# Mutational Analysis of a Three-Residue-Deep Helical Interface: A Minibinder against an HTH arsR-Type Protein

The target is an HTH arsR-type domain-containing protein from Planctomycetota, and the binder is a 91-residue minibinder.

Target sequence: MRLTTGKLDLLPDEAFESAAECLKVMAHPVRLKMVNILMQGEFAVHEIAEACQTNPNQACEHLRLLKGHGLLNSERRGRTVYYRVASPQLPGLIQCIQKNCEM

Starting binder sequence, the first baseline: SQEADDEMVAIFNLQAVLFLFRMIKEALGGVSDEILDKLAGVFDKIFEDFSKRELRMHKRVGERMLKKGGYEPKEEKLIRKMIKVAERRLQ

The predicted pose of the binder on its target:
């Protein structure tokens, strides 16, 4: 039974393990580039692949992995699939990283 | 290059775990030493499949952040804990 105080229940060991897995998924040179691009808008798979200098099959694999962990959403528009940032925390995290990396 | 990629990943991991620290601090009004240990555990989990090259880069980035400063005392303690996790795995 979880405590009704709420905030202590937000920090079970499983939450830290889940955070570690999510960060491991994001912590890849190509996937970080993709997330940075998607902070600027919605893009088709081929546009992301070109910007990241990777082939479309590898790009699709990376994007599906990020989507599978809830970091991105996708939408089919005709014959093309577009991706966008889904996680509400991702914009804040990436902006924080961009600020501190420029220091 | 490989070094630039390694550095980008190290900066991301350090800043991401510091972001978690700040979210917890906002939600709870502070971060206990127990929570700092759990955050250090996030680094340990991230590091479990790292090469020595990757571990050395994370240590280097952590040391650079401490030298530059601008972090509150418990953030510095967390960065130092990350460095110790990396050092232990480098042995």
């Amino acid at each position: 039974m979880r405590l009704t105080t709420g905030k202590l229940d937000l920090l079970p060991d499983e939450a830290f393990e889940s955070a570690a897995e999510c960060l491991k998924v994001m912590a890849h040179p190509v996937r970080l580039k993709m997330v940075n691009i998607l902070m600027q808008g919605e893009f088709a798979v081929h546009e992301i692949a070109e910007a990241c200098q990777t082939n479309p099959n590898q790009a699709c694999e990376h994007l599906r992995l990020l989507k599978g962990h809830g970091l991105l959403n996708s939408e089919r528009r005709g014959r093309t699939v577009y991706y966008r940032v889904a996680s509400p925390q991702l914009p804040g995290l990436i902006q924080c990283i961009q600020k501190n990396c420029e220091m | 290059s490989q070094e630039a990629d390694d550095e980008m990943v190290a900066i991301f991991n350090l800043q991401a775990v510091l972001f978690l620290f700040r979210m917890i601090k906002e939600a709870l009004g502070g971060v206990s030493d127990e929570i700092l240990d759990k955050l250090a555990g996030v680094f340990d989990k991230i590091f479990e499949d790292f090469s020595k090259r990757e571990l050395r880069m994370h240590k280097r980035v952590g040391e650079r952040m401490l030298k530059k400063g601008g972090y509150e005392p418990k953030e510095e303690k967390l960065i130092r804990k990350m460095i110790k996790v990396a050092e232990r795995r480098l042995q």

No binding was measured for anything described here; the structures and the effects of every mutation are computed predictions.

## I11→F, V42→A and K45→R

The first round combined three mutations. On the binder's first helix, I11 touched the target's C101. On the second helix, V42 lay against the target's F16 and A20, and K45 also rested on A20.

The triple variant was predicted to be a much weaker binder than the baseline, which therefore stayed as it was. F11 reached the target's I97 and N100 as well as C101, and the binder's F12 gained L93. A42, however, kept only A20, while R45 held its place there, and the binder's I46 lost its contact with K24. A likely contributor is the smaller alanine, which filled less space beside the target's F16, but the three mutations were not separated.

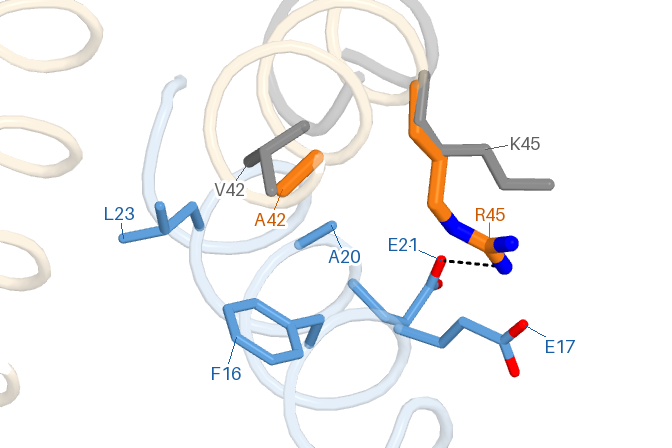
Close-up of K45→R and V42→A near the target's F16, E17, A20, E21 and L23, with the old side chains in gray, the new ones in orange and the target's residues in blue. In every panel, a dashed line is a polar contact in that particular model; a bond that most other predictions lack is treated as absent in the text.

## M8→Y, F12→E and K45→M

This round returned to the starting design. M8, on helix 1, touched the target's P29 and L32. F12, one turn further along, sat among L23, M26, A27, L32 and I97 of the target, and K45 on helix 2 leaned on A20.

For M8→Y, F12→E and K45→M together, predicted binding to the target was far lower, and the baseline was kept. The model did not place this variant reliably against the target, so its new contacts cannot be read. The plainest inference is that E12 put a negative charge where the target offers mostly nonpolar side chains, though the other two mutations may have contributed.

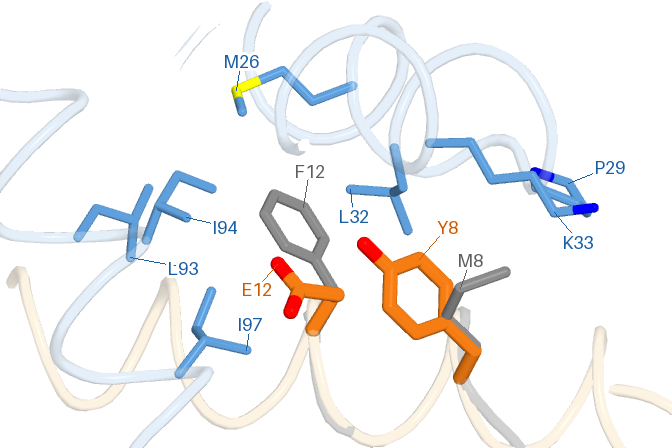
Close-up of F12→E and M8→Y, laid onto the earlier design's pose, near the target's M26, P29, L32, K33, L93, I94 and I97.

## M8→A, V17→A and I24→Q

Here three helix 1 positions changed at once. M8 touched the target's P29 and L32, V17 only grazed L23, and I24 lay against L11 and F16.

Predicted binding was diminished by the combination, and the variant was not carried forward. A8 retained only a faint contact with L32, and A17 had no steady partner. Q24 left L11 and F16 for slight contact with the target's K7 and D9, while the binder's F43 gained L23. The loss of nonpolar surface probably mattered, but the round does not show which position cost most.

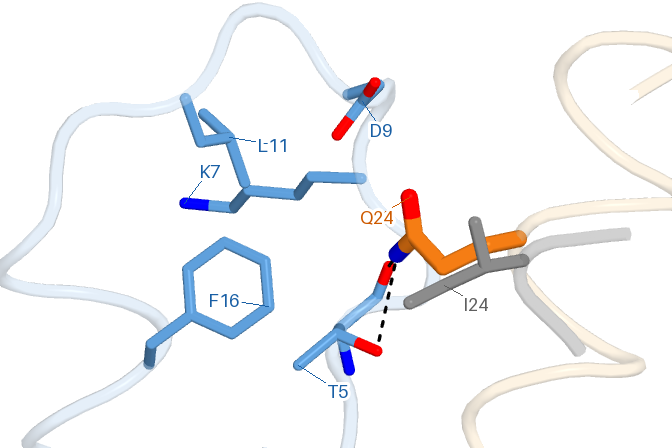
Close-up of I24→Q near the target's T5, K7, D9, L11 and F16.

## F12→V

This round changed F12 alone, still on the starting design. The phenylalanine touched the target's L23, M26, A27, L32 and I97.

The F12→V variant was predicted to be a weaker binder than the baseline, so phenylalanine was retained. V12 still met A27, L32 and I97 but no longer reached L23 or M26. Elsewhere, the binder's I46 gained A20. Valine is nonpolar too, which suggests that its smaller size was the problem.

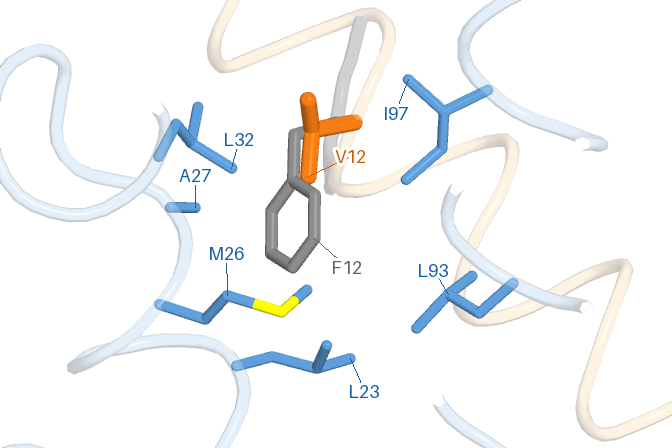
Close-up of F12→V near the target's L23, M26, A27, L32, L93 and I97.

## A16→N

A16 sits on helix 1, one turn beyond F12, where its small side chain touched the target's L23 and L93. It was the only residue changed.

For A16→N, predicted binding to the target was far lower, and the baseline did not change. N16 still touched both leucines, and the binder's M8 gained M103, while Q15 lost I97. The contacts alone do not account for so large a drop. Asparagine is bulkier than alanine, and the extra size may have been poorly tolerated in this part of the interface.

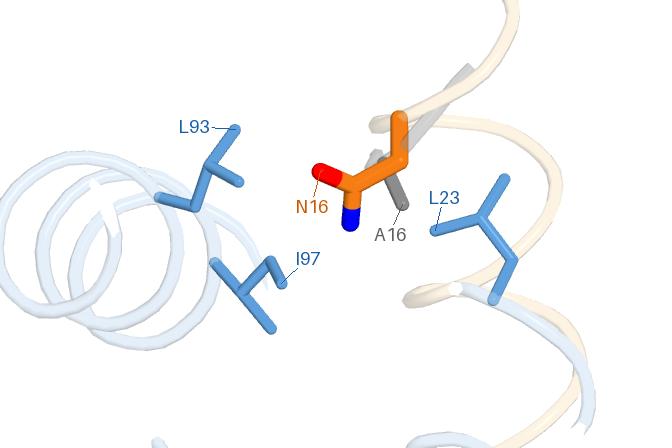
Close-up of A16→N near the target's L23, L93 and I97.

## F21→H, M23→Q and L28→Q

All three mutations in this round replaced nonpolar helix 1 residues with more polar ones. F21 had no steady contact with the target, M23 touched Q89, and L28 made only slight contact with K7.

Predicted binding was enhanced by the combination, and the triple variant became the new baseline. H21 still had no steady partner, and Q23 lost the contact with Q89. Q28 lay lightly near the target's L10 and L11, and the binder's F12 gained L93. These changes do not clearly explain the gain. One possibility is that polar side chains suit positions that make little use of the target's surface, but the individual effects are unknown.

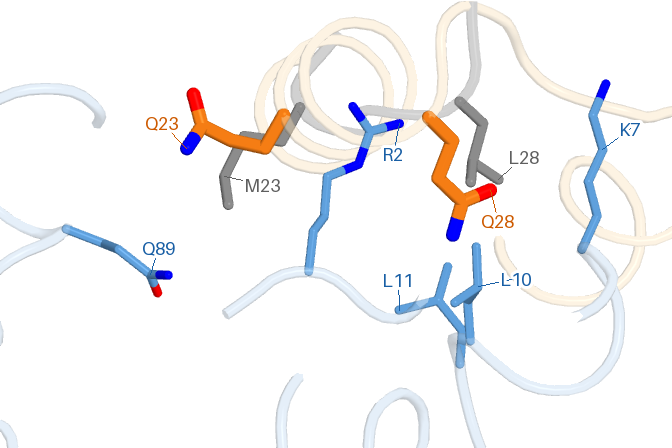
Close-up of L28→Q and M23→Q near the target's R2, K7, L10, L11 and Q89.

## F12→Q, Q15→M and F19→L

The next three mutations were made on the updated baseline. There, F12 touched the target's L23, M26, A27, L32, L93 and I97. Q15 touched I97 and N100, and F19, further along the same helix, lay against G92 and L93.

This variant was predicted to be a much weaker binder than the baseline, and none of its mutations was kept. Q12 held on to M26, L32 and I97 but lost L23, A27 and L93. M15 kept only N100, and L19 kept only L93. A polar amide in place of the aromatic ring at position 12 is a reasonable suspect, although this round cannot isolate it.

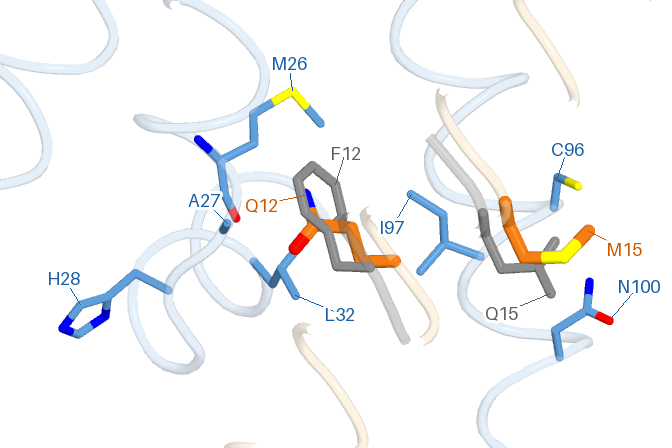
Close-up of F12→Q and Q15→M near the target's M26, A27, H28, L32, C96, I97 and N100.

## D5→N, Q15→M and V42→I

D5, near the start of helix 1, touched the target's P29. Q15 met I97 and N100, and V42 on helix 2 touched F16 and A20. All three were changed together.

For this combination, predicted binding to the target was about steady, and the baseline was retained. N5 still met P29, and M15 still met I97 and N100. I42 kept A20 but not F16, while the binder's F19 gained C96. The largely preserved contacts fit the small net effect, though opposing individual effects could be hidden within it.

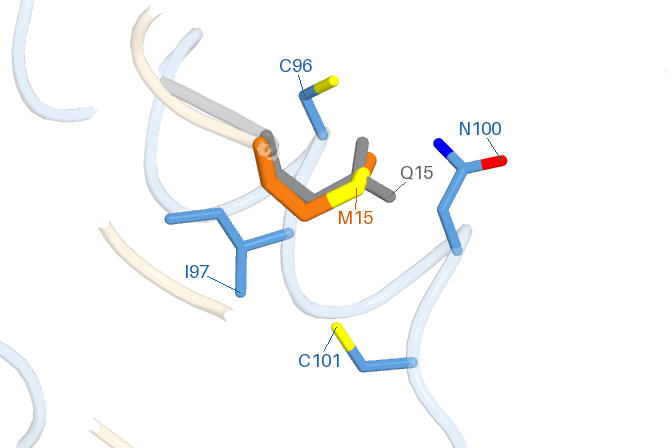
Close-up of Q15→M near the target's C96, I97, N100 and C101.

## M8→V, E34→V and I46→W

In the baseline, M8 touched the target's L32, E34 at the start of helix 2 had no steady contact, and I46 lay against L23 and K24.

Predicted binding was strongly diminished by these mutations, and the baseline stood. V8 made only slight contact with L32, and V34 still had no steady partner. W46 kept L23 and K24, and its side chain formed a hydrogen bond to the backbone of the target's A20. The binder's L20 also gained L23. In exchange, A16 lost L93, V42 lost F16 and K45 lost A20. The large tryptophan may have disturbed its neighbors, so that its own new contacts did not pay off.

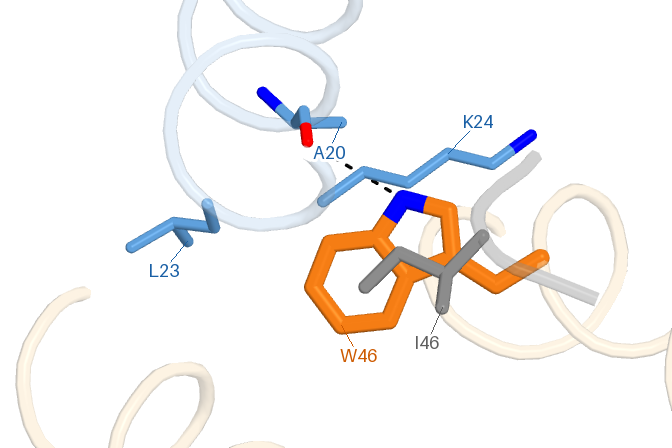
Close-up of I46→W near the target's A20, L23 and K24.

## N13→S

N13 lies on helix 1 beside F12, and it made only slight contact with the target's L23 and A27. This round changed it alone.

The N13→S variant was predicted to be a stronger binder than the baseline and replaced it. S13 itself retained only a faint contact with A27. Elsewhere, the binder's D5 formed a salt bridge with the target's K33, K45 formed one with E21, and F19 gained C96. There were losses as well: F12 no longer met L23 or L93, and V42 no longer met F16. The new pairs of opposite charge may have helped, but the mixed changes leave the cause uncertain.

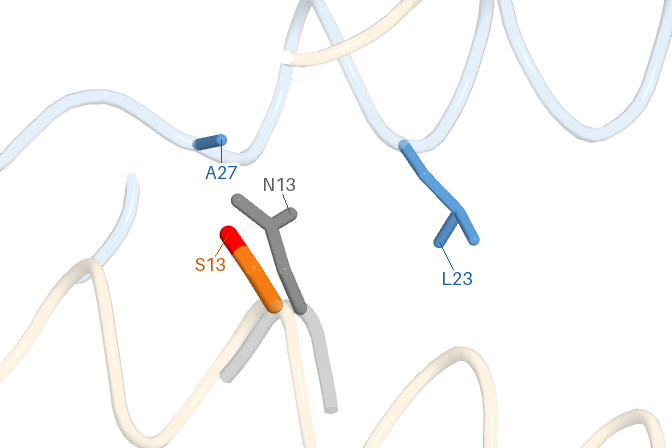
Close-up of N13→S near the target's L23 and A27.

## F19→L

With S13 in place, F19 touched the target's G92, L93 and C96. Here it alone was changed.

For F19→L, predicted binding to the target was about steady, so the mutation was not adopted. L19 kept L93 but lost G92 and C96, while the binder's F12 regained L23. Leucine is still nonpolar, which may be why it was tolerated despite its narrower reach.

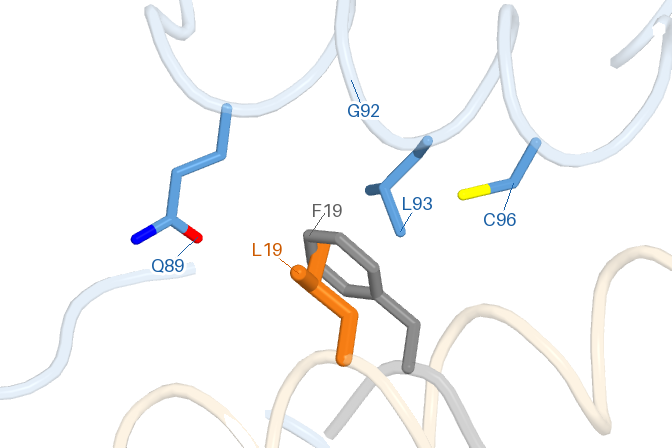
Close-up of F19→L near the target's Q89, G92, L93 and C96.

## D5→M, F19→D and Q23→E

This round again altered helix 1. D5 touched the target's P29 and paired with K33 in a salt bridge, F19 met G92, L93 and C96, and Q23 had no steady contact.

Predicted binding was diminished by the combination, and the baseline was unchanged. M5 kept P29 but could not keep the salt bridge. D19 was left with slight contact with L93, and E23 came lightly near Q89. The binder's I11 also lost C101, and Q15 lost I97. A charged aspartate is a poor match for the nonpolar surroundings of L93, a likely part of the loss that cannot be separated from the change at D5.

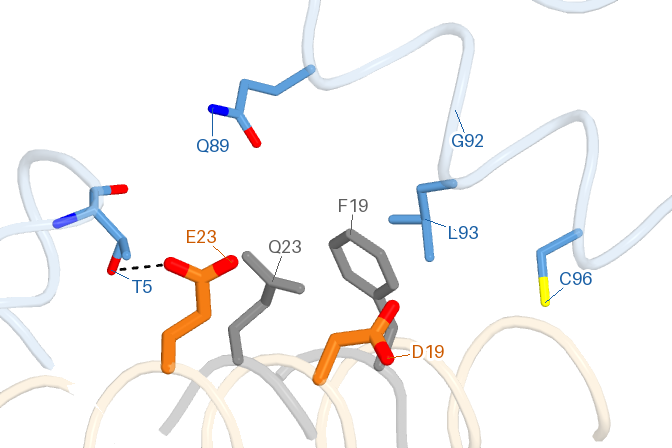
Close-up of F19→D and Q23→E near the target's T5, Q89, G92, L93 and C96.

## A16→L

Position 16 was changed again, this time to a larger nonpolar residue. In the baseline, A16 touched the target's L23 and L93.

The A16→L variant was predicted to be a much weaker binder than the baseline, and alanine was kept. L16 met L23 and L93 and added I97, but the binder's F19 lost G92. More nonpolar contact did not bring stronger predicted binding. As with A16→N, the added bulk is the likely difficulty.

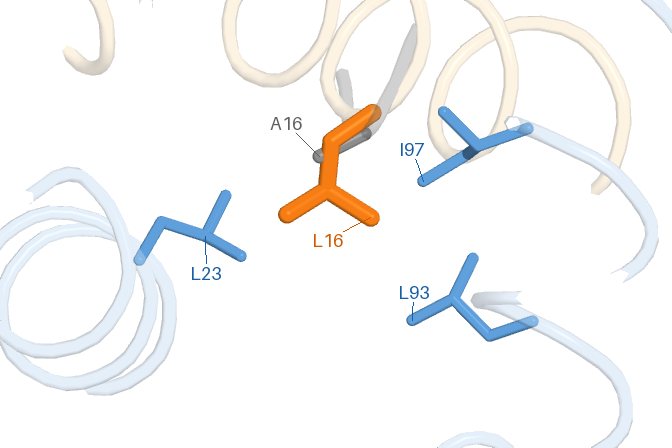
Close-up of A16→L near the target's L23, L93 and I97.

## V9→T, F12→W and K38→P

V9, on helix 1, touched the target's A27, H28 and P29. F12 met M26, A27, L32 and I97. On helix 2, K38 lay against F16 and formed a salt bridge with D13.

For these three mutations together, predicted binding to the target was far lower, and the baseline remained. T9 kept only A27. W12 held all of the phenylalanine's partners and added L93 and I94. P38 still met F16 but lost the salt bridge. The binder's V42 gained F16, I35 lost it, and K45 moved away from the like charge of the target's K24. Losing the positive charge opposite D13 is one plausible cause among several.

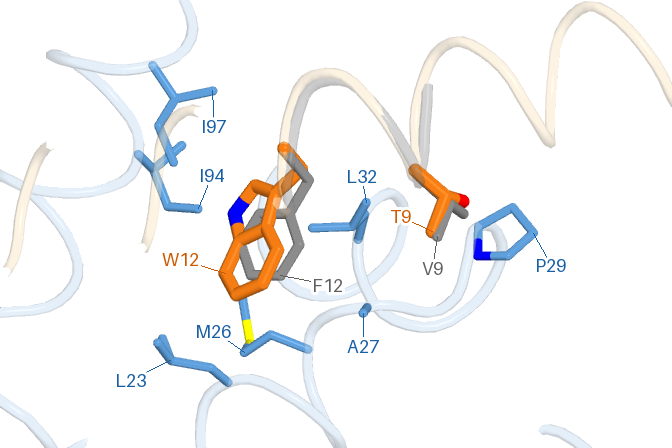
Close-up of F12→W and V9→T near the target's L23, M26, A27, P29, L32, I94 and I97.

## I35→K, K38→I and V42→Q

All three of these positions lie on helix 2. I35 touched the target's F16, K38 met F16 and paired with D13, and V42 rested on A20.

Predicted binding was strongly diminished by the combination, which was set aside. K35 had no steady contact with the target. I38 kept F16 without the salt bridge, and Q42 met F16 and E17 rather than A20. The binder's K45 lost A20 and its salt bridge with E21, although it also moved away from K24. Again the charge pairing with D13 was gone, a plausible contributor alongside the two polar replacements.

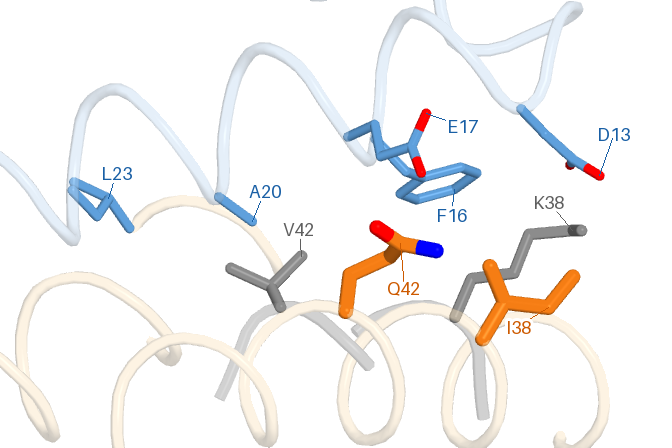
Close-up of V42→Q and K38→I near the target's D13, F16, E17, A20 and L23.

## V9→E, Q28→M and F50→M

V9 touched the target's A27, H28 and P29. Q28 was only lightly placed near K7 and D9, and F50, in the loop after helix 2, made slight contact with A27.

This variant was predicted to be a much weaker binder than the baseline, which was kept. E9 retained A27 but lost H28 and P29, M28 gained L11, and M50 had no steady partner. The binder's F12 gained L23, and its D49 gained K24. These gains did not offset the loss. A charged side chain at position 9, beside A27 and P29, is a likely but unproven cause.

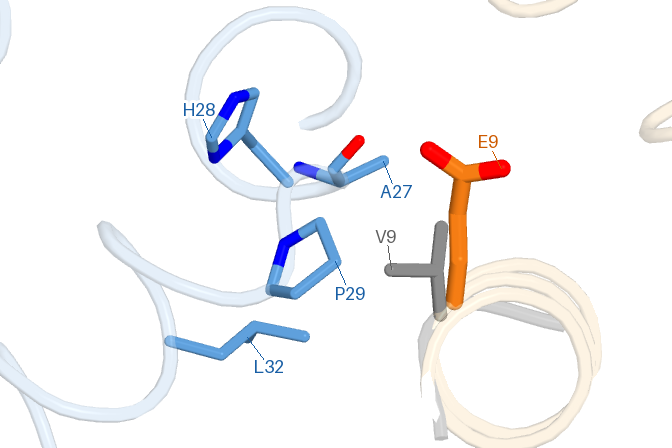
Close-up of V9→E near the target's A27, H28, P29 and L32.

## A86→V

A86 lies on the binder's last helix, away from the target, and had no steady contact with it. It was changed alone.

For A86→V, predicted binding to the target was about steady, and the baseline was not replaced. V86 had no steady contact either, which is consistent with the lack of a clear effect.

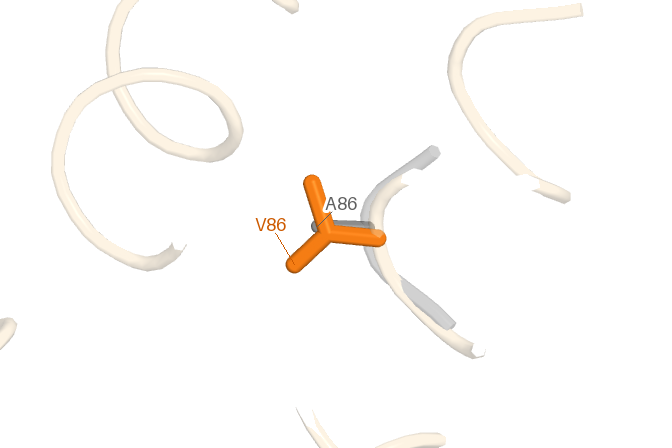
Close-up of A86→V, with no target residue close enough to be drawn.

## F19→Y, F47→V and A86→V

This round joined A86→V to two other mutations. F19 touched the target's G92, L93 and C96, while neither F47, on helix 2, nor A86 had a steady contact.

Predicted binding was enhanced by the combination, and the variant became the new baseline. Y19 kept all the partners of F19, and V47 and V86 remained without steady ones. The binder's F12 gained L23 and V42 gained F16, while K45 lost its salt bridge with E21. Since A86→V alone had made no clear difference, the gain probably involved F19→Y, F47→V or their combination. Tyrosine preserves the aromatic ring, but the contacts do not settle which mutation mattered.

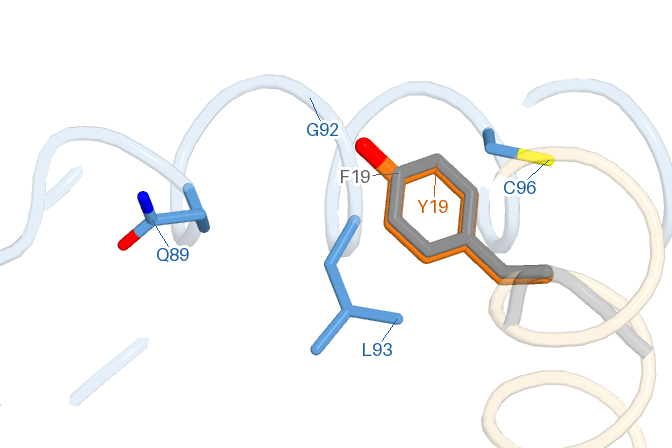
Close-up of F19→Y near the target's Q89, G92, L93 and C96.

## The Final Design

The last baseline was the best design overall, and it was predicted to bind far more strongly than the starting design. It carries N13→S, F19→Y, F21→H, M23→Q, L28→Q, F47→V and A86→V.

Final binder sequence: SQEADDEMVAIFSLQAVLYLHRQIKEAQGGVSDEILDKLAGVFDKIVEDFSKRELRMHKRVGERMLKKGGYEPKEEKLIRKMIKVVERRLQ

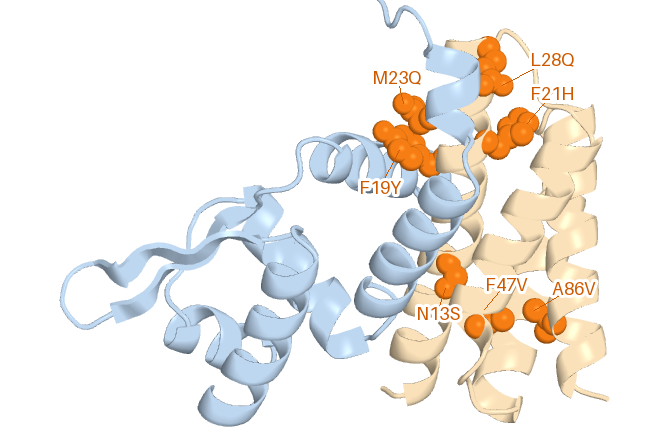
The whole final complex, with the target in pale blue, the binder in pale orange and the side chains that differ from the start shown as orange spheres.

## What This Target Wants from a Binder

The predictions favor a binder whose first helix presents a nonpolar face to the target. Position 12 is its clearest anchor. Phenylalanine there meets the target's M26, A27, L32 and I97, and in the final model L23 as well. Valine alone was predicted to be weaker, while glutamate, glutamine and tryptophan appeared only in combinations that lost heavily.

Position 16 calls for a small residue. Alanine was expected to outperform both asparagine and leucine by a wide margin, each tested alone, so extra contact is no guarantee of a gain. Position 19, facing G92, L93 and C96, was more permissive. Leucine alone was about neutral and tyrosine belonged to an improved combination, whereas aspartate belonged to a weaker one.

Around the target's P29, the predictions favor keeping valine at position 9 and methionine at position 8, since every variant that changed either was weaker. Those changes always came with others, so the advice is provisional. An acidic residue at position 5 can pair with K33, but its separate value was not tested.

On helix 2, lysine at position 38 combines contact with F16 and a salt bridge to D13, and both combinations that removed it were predicted to be much weaker. Nonpolar residues at 35, 42 and 46 suit F16, A20 and L23, although isoleucine at 42 was tolerated within a neutral combination. Away from the main contacts, polar replacements at 21, 23 and 28 were favorable as a group, and serine at 13 was favorable alone. The main things to avoid are charge within the nonpolar patch, bulk at position 16 and loss of the positive charge facing D13.